Client: The target is a bacterial plasmid mobilization protein. What chemical problem does the site pose?

Consultant: Its helices present leucines, isoleucines and valines among charged groups and tyrosines, so a binder must cover oily surface while accommodating polar neighbours. All structures and effects on binding here are a model's predictions, not measurements.

Client: The target sequence is: RKERKQISFRVNESEYEKLKQSAETLHMSVPAFVKKKAQGSRLVAPKFDKDKQQSIVKELSSLGNIVNQVAKYYNKRYKEGRNPRIMDLNRNLTQIREILNDIWQQLK

The starting minibinder, our first parent, is: SDEELEKDAEEILRLVVRIAIKLGKPEENLKLWEELGEVLKGVAKILGYKDPEEFFEFFSEIAKEEFAKNPEEAKKNGITPEKALEQFRKILKE

Modelled complex:
């Protein structure tokens, strides 16, 4: 026997069907596909070290909290009026929130 | 109130600068620097700035203050106030 170690893990049905479909497309067994994928895939190294990443994420979270507080305050204060300034403010705040989420995704 | 909005917007700008200092050299993290620049554009709109140069002048003073608070971190990350402001000015003109 060339291979002396066994790795076992469980997946849910949805995960299994995706693995099975991928393996069938490549004419491989599921175990062989998973092993080859794990051996051939590069884990993406973090762009920053752990301490730097955590520091950036902390500041990004603080920024997001303030954006949400501004949105909450002005929406509550002007909720019952159709104020064009508030509608424009909400559009800009939504855009900022989307940018922050994209930055967050790049750091993961 | 307008005073409360300006205070919150200023804090957003300070946090953007702190993040930029941690990112370091723009050429190494260009996409993230561009995203921070887009946040700055959004804040400029919130504050009612029509002229990017007027907003940049306001932002520049905040950025210089933030760089002065932690010059060793900026040095460690290879970024100066001048380089950061040059990069943000370029993005704001887009």
């Amino acid at each position: 026997r060339k291979e002396r170690k066994q790795i076992s893990f469980r997946v849910n049905e949805s995960e299994y069907e995706k693995l099975k479909q991928s393996a069938e497309t490549l004419h491989m067994s599921v175990p062989a596909f998973v092993k080859k994928k794990a051996q051939g895939s590069r884990l993406v190294a973090p762009k920053f070290d752990k301490d730097k990443q955590q520091s950036i994420v902390k500041e990004l979270s603080s920024l997001g909290n303030i954006v949400n507080q501004v949105a909450k305050y002005y929406n509550k204060r002007y909720k019952e009026g159709r104020n064009p300034r508030i509608m424009d403010l909400n559009r800009n705040l939504t855009q900022i929130r989307e940018i922050l989420n994209d930055i967050w995704q790049q750091l993961k | 109130s307008d005073e409360e909005l300006e205070k919150d917007a200023e804090e957003i700008l300070r946090l953007v600068v702190r993040i930029a200092i941690k990112l370091g050299k723009p050429e190494e993290n260009l996409k993230l620097w561009e995203e921070l620049g887009e946040v700055l554009k959004g804040v400029a709109k919130i504050l009612g700035y029509k002229d990017p140069e007027e907003f940049f002048e306001f932002f520049s003073e905040i950025a210089k203050e933030e760089f002065a608070k932690n010059p060793e971190e900026a040095k460690k990350n290879g970024i100066t106030p001048e380089k950061a402001l040059e990069q943000f000015r370029k993005i704001l003109k887009e």

Does the binder mutation pair L15D+L23I favour or disfavour binding?

Consultant: It favours predicted binding and becomes the parent. In helix 1, Leu15 lay against target Ser62 and Leu63. Asp15 keeps Leu63 and hydrogen-bonds to its backbone, but approaches the like-charged Glu59. Ile23 meets target Phe48, as leucine did. Neither mutation can be credited separately.

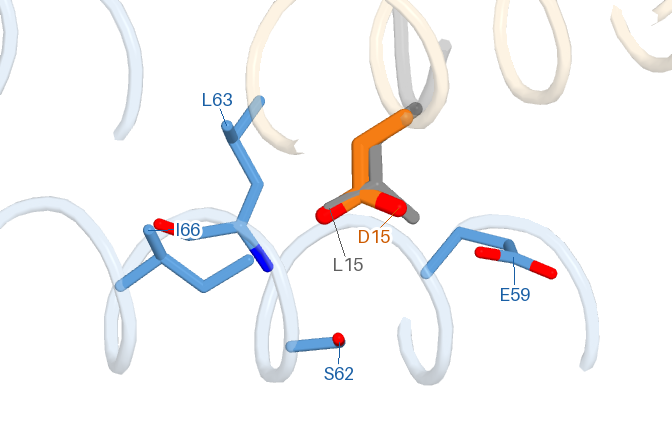
L15D near target Glu59, Ser62, Leu63 and Ile66, with the old side chain gray, the new orange and the target blue. Only one of the repeated predictions is pictured each time, with dashes for its possible hydrogen bonds; a bond that most other predictions lack is treated as absent in the text.

Client: Does L5E hurt or help?

Consultant: It helps greatly in the prediction and is carried forward. Leu5, early in helix 1, rested on target Tyr74. Glu5 reaches Tyr73 too and hydrogen-bonds to Tyr74, probably because it offers the tyrosine hydroxyl an acceptor. Elsewhere, the binder's Gly42 gains a backbone hydrogen bond to target Asn92, while Ile12 and Ile46 lose some packing.

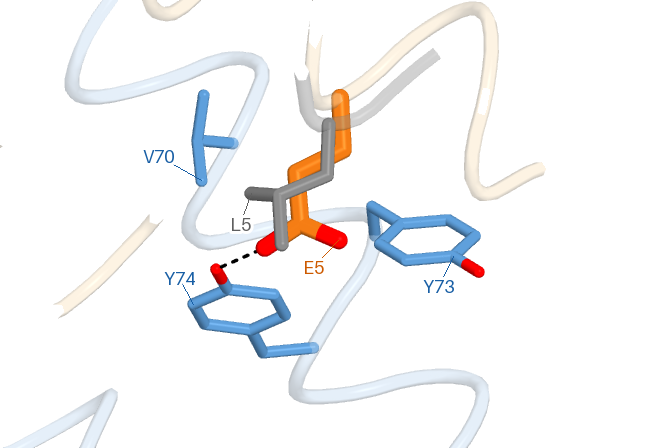
L5E beside target Val70, Tyr73 and Tyr74.

Client: What does R18E+N77L do to binding?

Consultant: It severely impairs predicted binding, with no reliable placement on the target. Arg18 formed a salt bridge with target Glu59, and Asn77, in helix 4, hydrogen-bonded to target Lys52. Glutamate would plausibly repel the former, and leucine's side chain cannot hydrogen-bond.

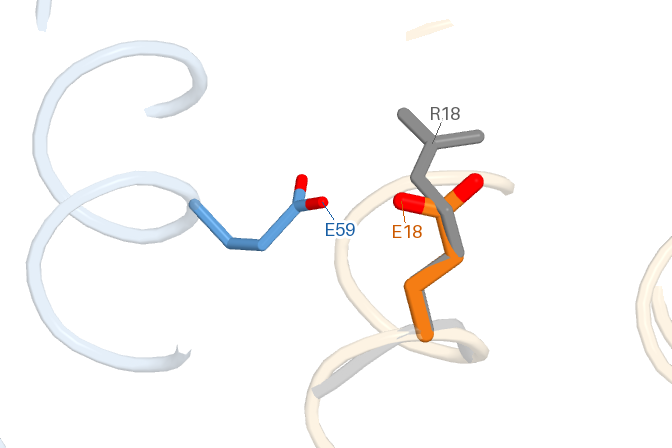
R18E overlaid on the parent's pose, near target Glu59.

Client: Is R18H+V39Y a better binder than the parent?

Consultant: No, it is predicted to be much poorer, and its pose is uncertain. Histidine, shorter and mostly neutral, is unlikely to preserve Arg18's salt bridge. Tyrosine may be too bulky where Val39, in helix 2, met target Ile99. Either could be responsible.

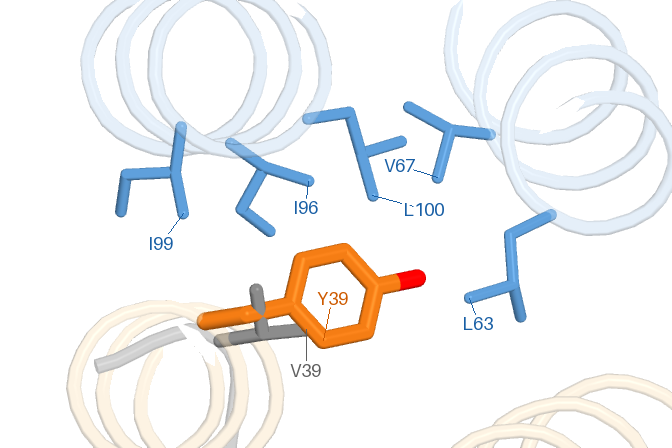
V39Y among target Leu63, Val67, Ile96, Ile99 and Leu100.

Client: Your verdict on L32Q+L36A: tighter, looser or the same?

Consultant: Much looser, as modelled, and the binder sits differently. Leu32, in helix 2, nestled against target Lys47, Phe48, Ile103 and Gln106, while Leu36 grazed Ile103. Now Gln32 meets target Gln53 and Ile56, and Ala36 brushes Leu60. Removing hydrophobic bulk may unseat this helix.

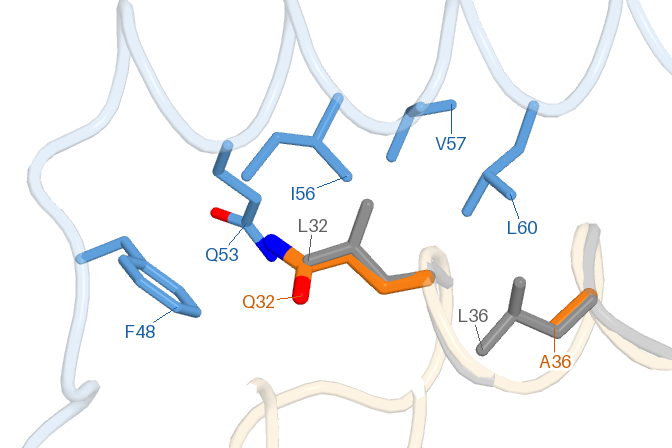
L32Q+L36A, with the old binder overlaid on the new pose, near target Phe48, Gln53, Ile56, Val57 and Leu60.

Client: Is E35K favourable or unfavourable?

Consultant: Strongly unfavourable, the model says. Glu35, in helix 2, lay on target Ile99 and Ile103 and hydrogen-bonded to Gln106, despite the nearby negative Asp102. Lys35 forms a salt bridge with Asp102 but loses Ile99 and Gln106. The binder's Lys31 and Leu32 also shed contacts, including Leu32's with target Ile103. These losses may outweigh the charge pairing.

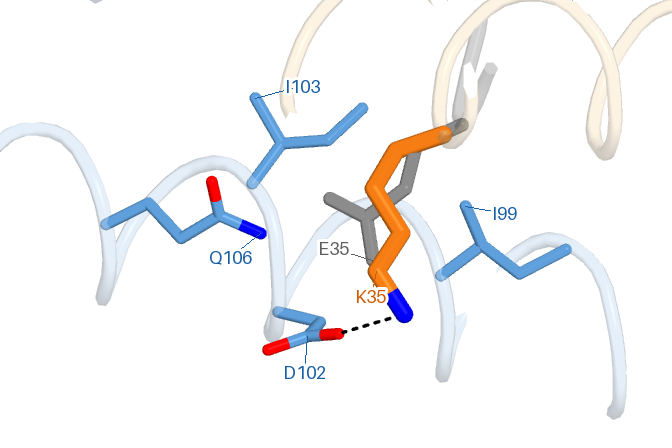
E35K beside target Ile99, Asp102, Ile103 and Gln106.

Client: Does E35N help or hurt?

Consultant: It hurts predicted binding badly, leaving no trustworthy pose. Asparagine removes the like charge near target Asp102, but may be too short to cover the isoleucines there.

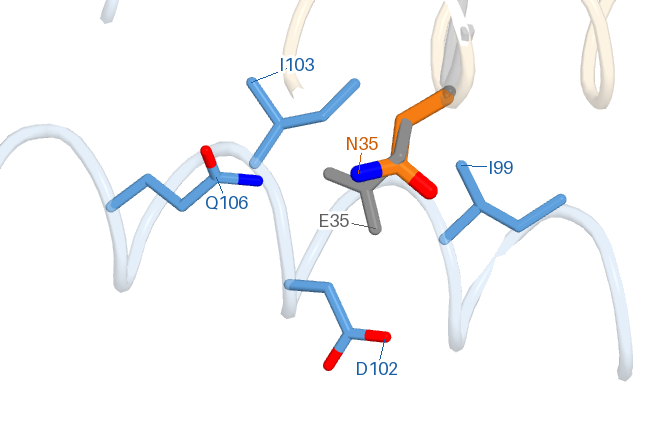
E35N overlaid on the parent's pose, near target Ile99, Asp102, Ile103 and Gln106.

Client: Explain what E5D+L36F does.

Consultant: It sharply weakens modelled binding. The shorter Asp5 keeps the hydrogen bond to target Tyr74 but no longer packs against it. Phe36 settles on target Leu60 and Ile103, yet the binder's Leu32 loses Ile103 and Gln106, and Gly42 loses its hydrogen bond. The ring may crowd its neighbour, though the mutations cannot be separated.

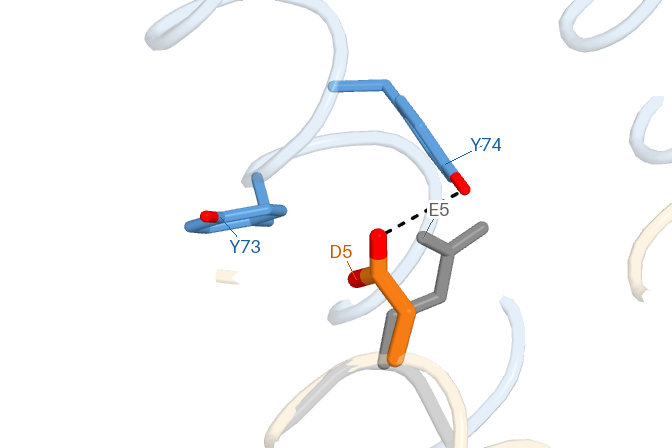
E5D beside target Tyr73 and Tyr74.

Client: Does S1T+D2L bind better than the parent?

Consultant: No, it is expected to be poorer. At the binder's N-terminus, Ser1 skimmed target Tyr73, and Asp2 skimmed Tyr73 and Arg77. Neither replacement holds a stable contact. Such faint interactions explain little, although serine and aspartate generally suit the start of a helix.

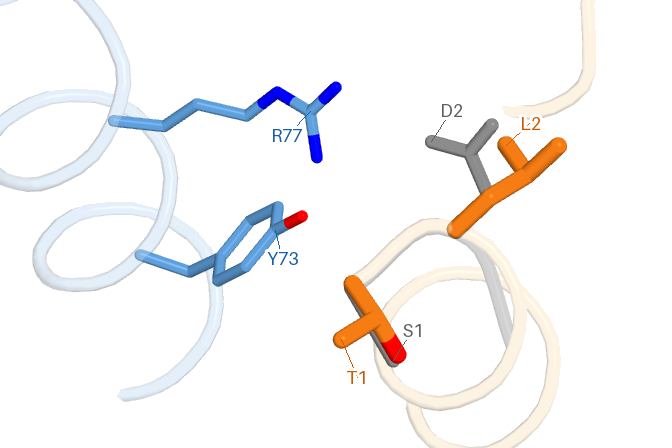
S1T+D2L near target Tyr73 and Arg77.

Client: Tighter, looser or the same for D2E+K31P?

Consultant: Far looser, by prediction. Glu2 brushes target Tyr73 and Arg77 as aspartate did. Lys31 lay against target Gln106, which Pro31 hardly reaches, and the binder's Leu32 loses target Ile103. Proline lacks a backbone NH and may distort helix 2.

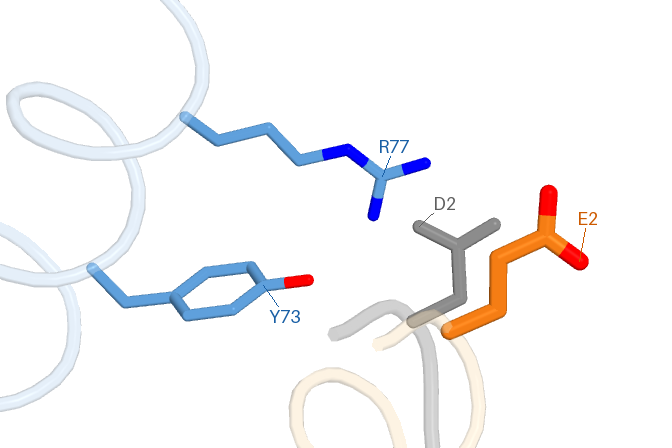
D2E near target Tyr73 and Arg77.

Client: Does K22Y+L32S favour or disfavour binding?

Consultant: It heavily disfavours predicted binding and changes the pose. Lys22, in helix 1, lay along target Ser55, Ile56 and Glu59, with a hydrogen bond to Ser55 and a backbone one to Lys52. Tyr22 instead meets target Trp104 and Leu107, with a backbone hydrogen bond to Lys47. Ser32 only grazes target Ile56, Val57 and Leu60. Both designs that make position 32 polar shift, suggesting leucine anchors the binder.

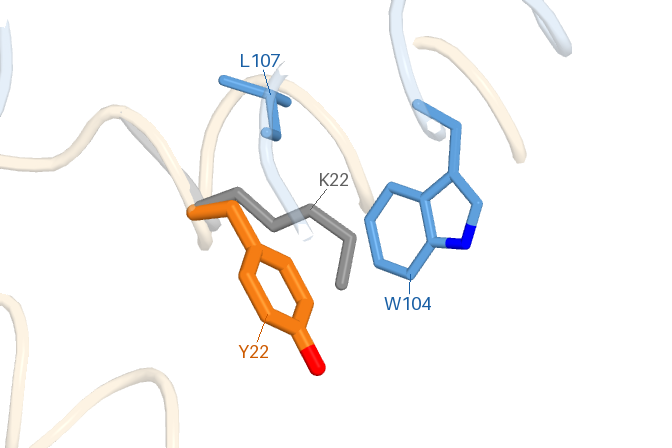
K22Y, with the old binder overlaid on the new pose, near target Trp104 and Leu107.

Client: Would D15L+E35K hurt or help?

Consultant: It helps, according to the model, and becomes the parent. Leu15 regains target Ser62 and removes the negative charge near Glu59. Lys35 pairs with target Asp102 while keeping Ile99 and Ile103, and the binder's Leu32 retains Ile103. Since E35K alone fares badly, restoring Leu15 makes the difference when lysine is present, perhaps by seating the binder better.

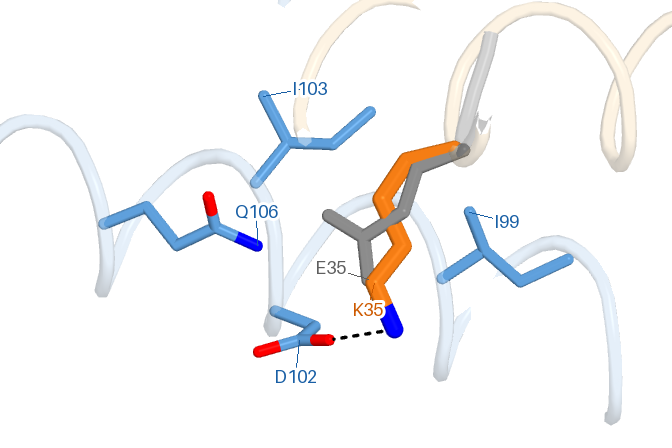
E35K in this design, beside target Ile99, Asp102, Ile103 and Gln106.

Client: What effect does D8Y+I19W have?

Consultant: It greatly impairs predicted binding, and no dependable pose emerges. In helix 1, Asp8 rested on target Ile66 and Val70, and Ile19 on Glu59 and Leu60. Large rings may not fit between these helices.

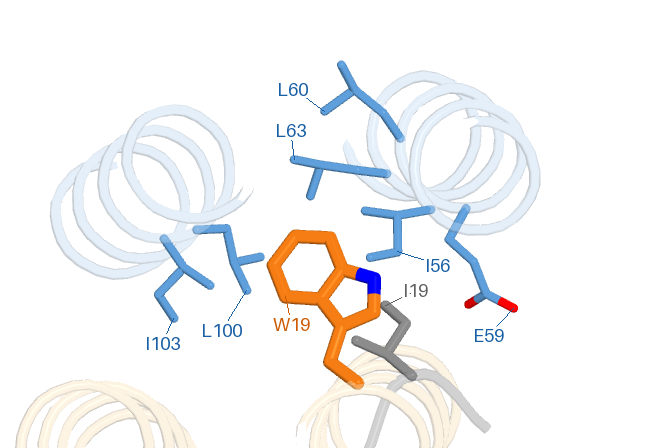
I19W among target Ile56, Glu59, Leu60, Leu63, Leu100 and Ile103.

Client: Is E11Y+I12V the better binder?

Consultant: No, it is computed to be far poorer. Tyr11 meets target Ile66 as glutamate did. Ile12 covered target Leu63 and Ile66, but the smaller valine reaches only Leu63, possibly leaving a gap. The binder's Gly42 also loses its hydrogen bond, and added packing by Ile46 does not compensate.

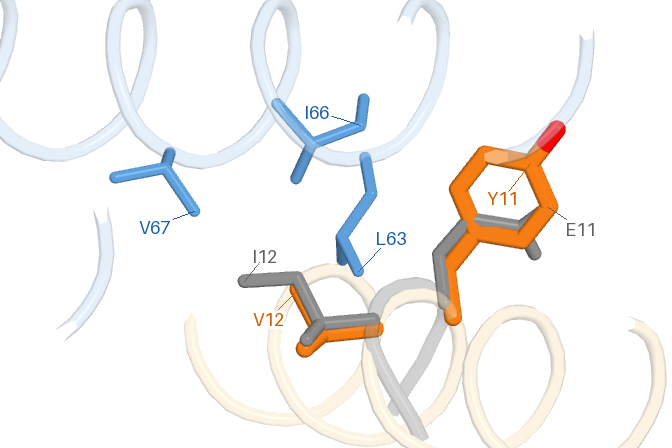
E11Y+I12V beside target Leu63, Ile66 and Val67.

Client: And E38M: tighter, looser or the same?

Consultant: About the same in the prediction, so the parent stays. Glu38, in helix 2, scarcely reached target Ile99. Methionine lies against it, a reasonable hydrophobic match that brings no clear benefit.

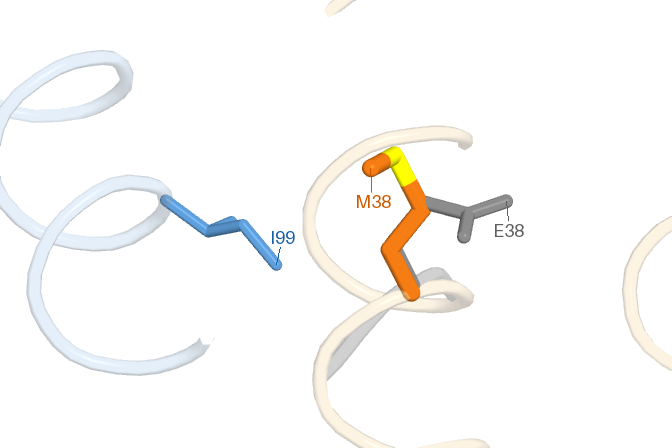
E38M beside target Ile99.

Client: Does N29K+L32I favour or disfavour binding?

Consultant: It strongly disfavours modelled binding. The loop residue Asn29 hydrogen-bonded to target Lys47; Lys29 meets Phe48 instead. Ile32 loses Phe48 and only brushes target Ile103, Gln106 and Leu107. The binder's Lys22 and Glu28 also lose backbone hydrogen bonds. Isoleucine's different branching may fit poorly, or Lys29 may be repelled by target Lys47.

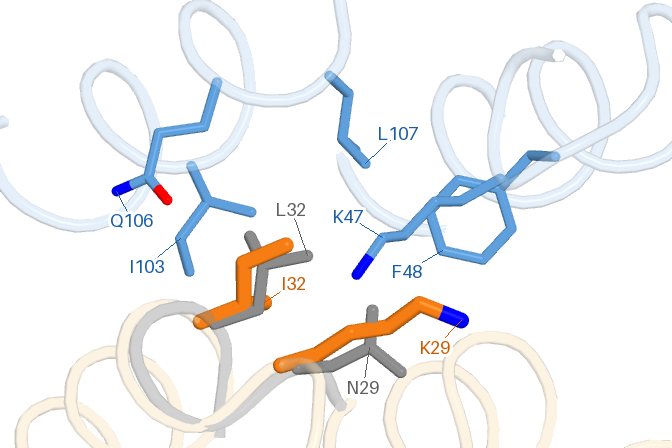
N29K+L32I near target Lys47, Phe48, Ile103, Gln106 and Leu107.

Client: Which design is best overall?

Consultant: The one produced by D15L+E35K, which differs from the start by L5E+L23I+E35K. Its predicted binding is far better than the start's, and its interface is modelled with confidence.

Its sequence is: SDEEEEKDAEEILRLVVRIAIKIGKPEENLKLWEKLGEVLKGVAKILGYKDPEEFFEFFSEIAKEEFAKNPEEAKKNGITPEKALEQFRKILKE

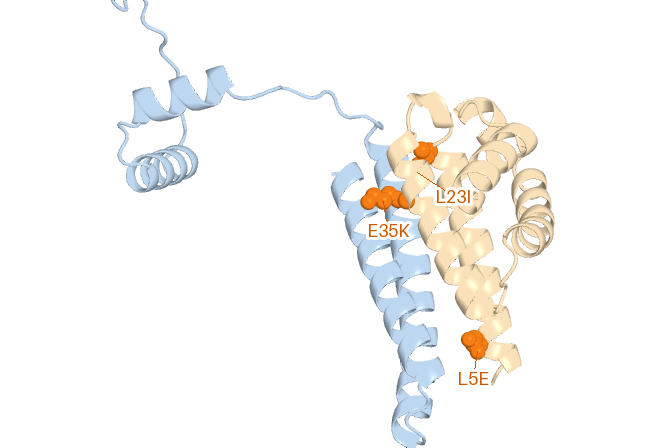
The final complex, with the target pale blue, the binder pale orange and side chains that differ from the start as orange spheres.

Client: What does this target want from a binder?

Consultant: The predictions favour aliphatic side chains along two binder helices. Ile12, Leu15 and Ile19 cover target Leu60, Leu63 and Ile66; Ile23 and Leu32 meet Phe48; and Leu32 and Val39 cover Ile103 and Ile99.

Around them, the model favours matched polar partners. Binder Glu5 with target Tyr74 has the clearest support. Binder Arg18 pairs with target Glu59, Lys22 with Ser55, Asn29 with Lys47 and Asn77 with Lys52. Position 35 appears to need a long side chain, with lysine facing target Asp102 favoured only alongside Leu15. Position 38 tolerates methionine.

The predictions argue against asparagine at 35, replacing Leu32 or Arg18, shrinking Ile12, proline at 31, and aromatic rings at 19, 36 or 39. Most of those warnings come from paired mutations, so the individual blame remains uncertain.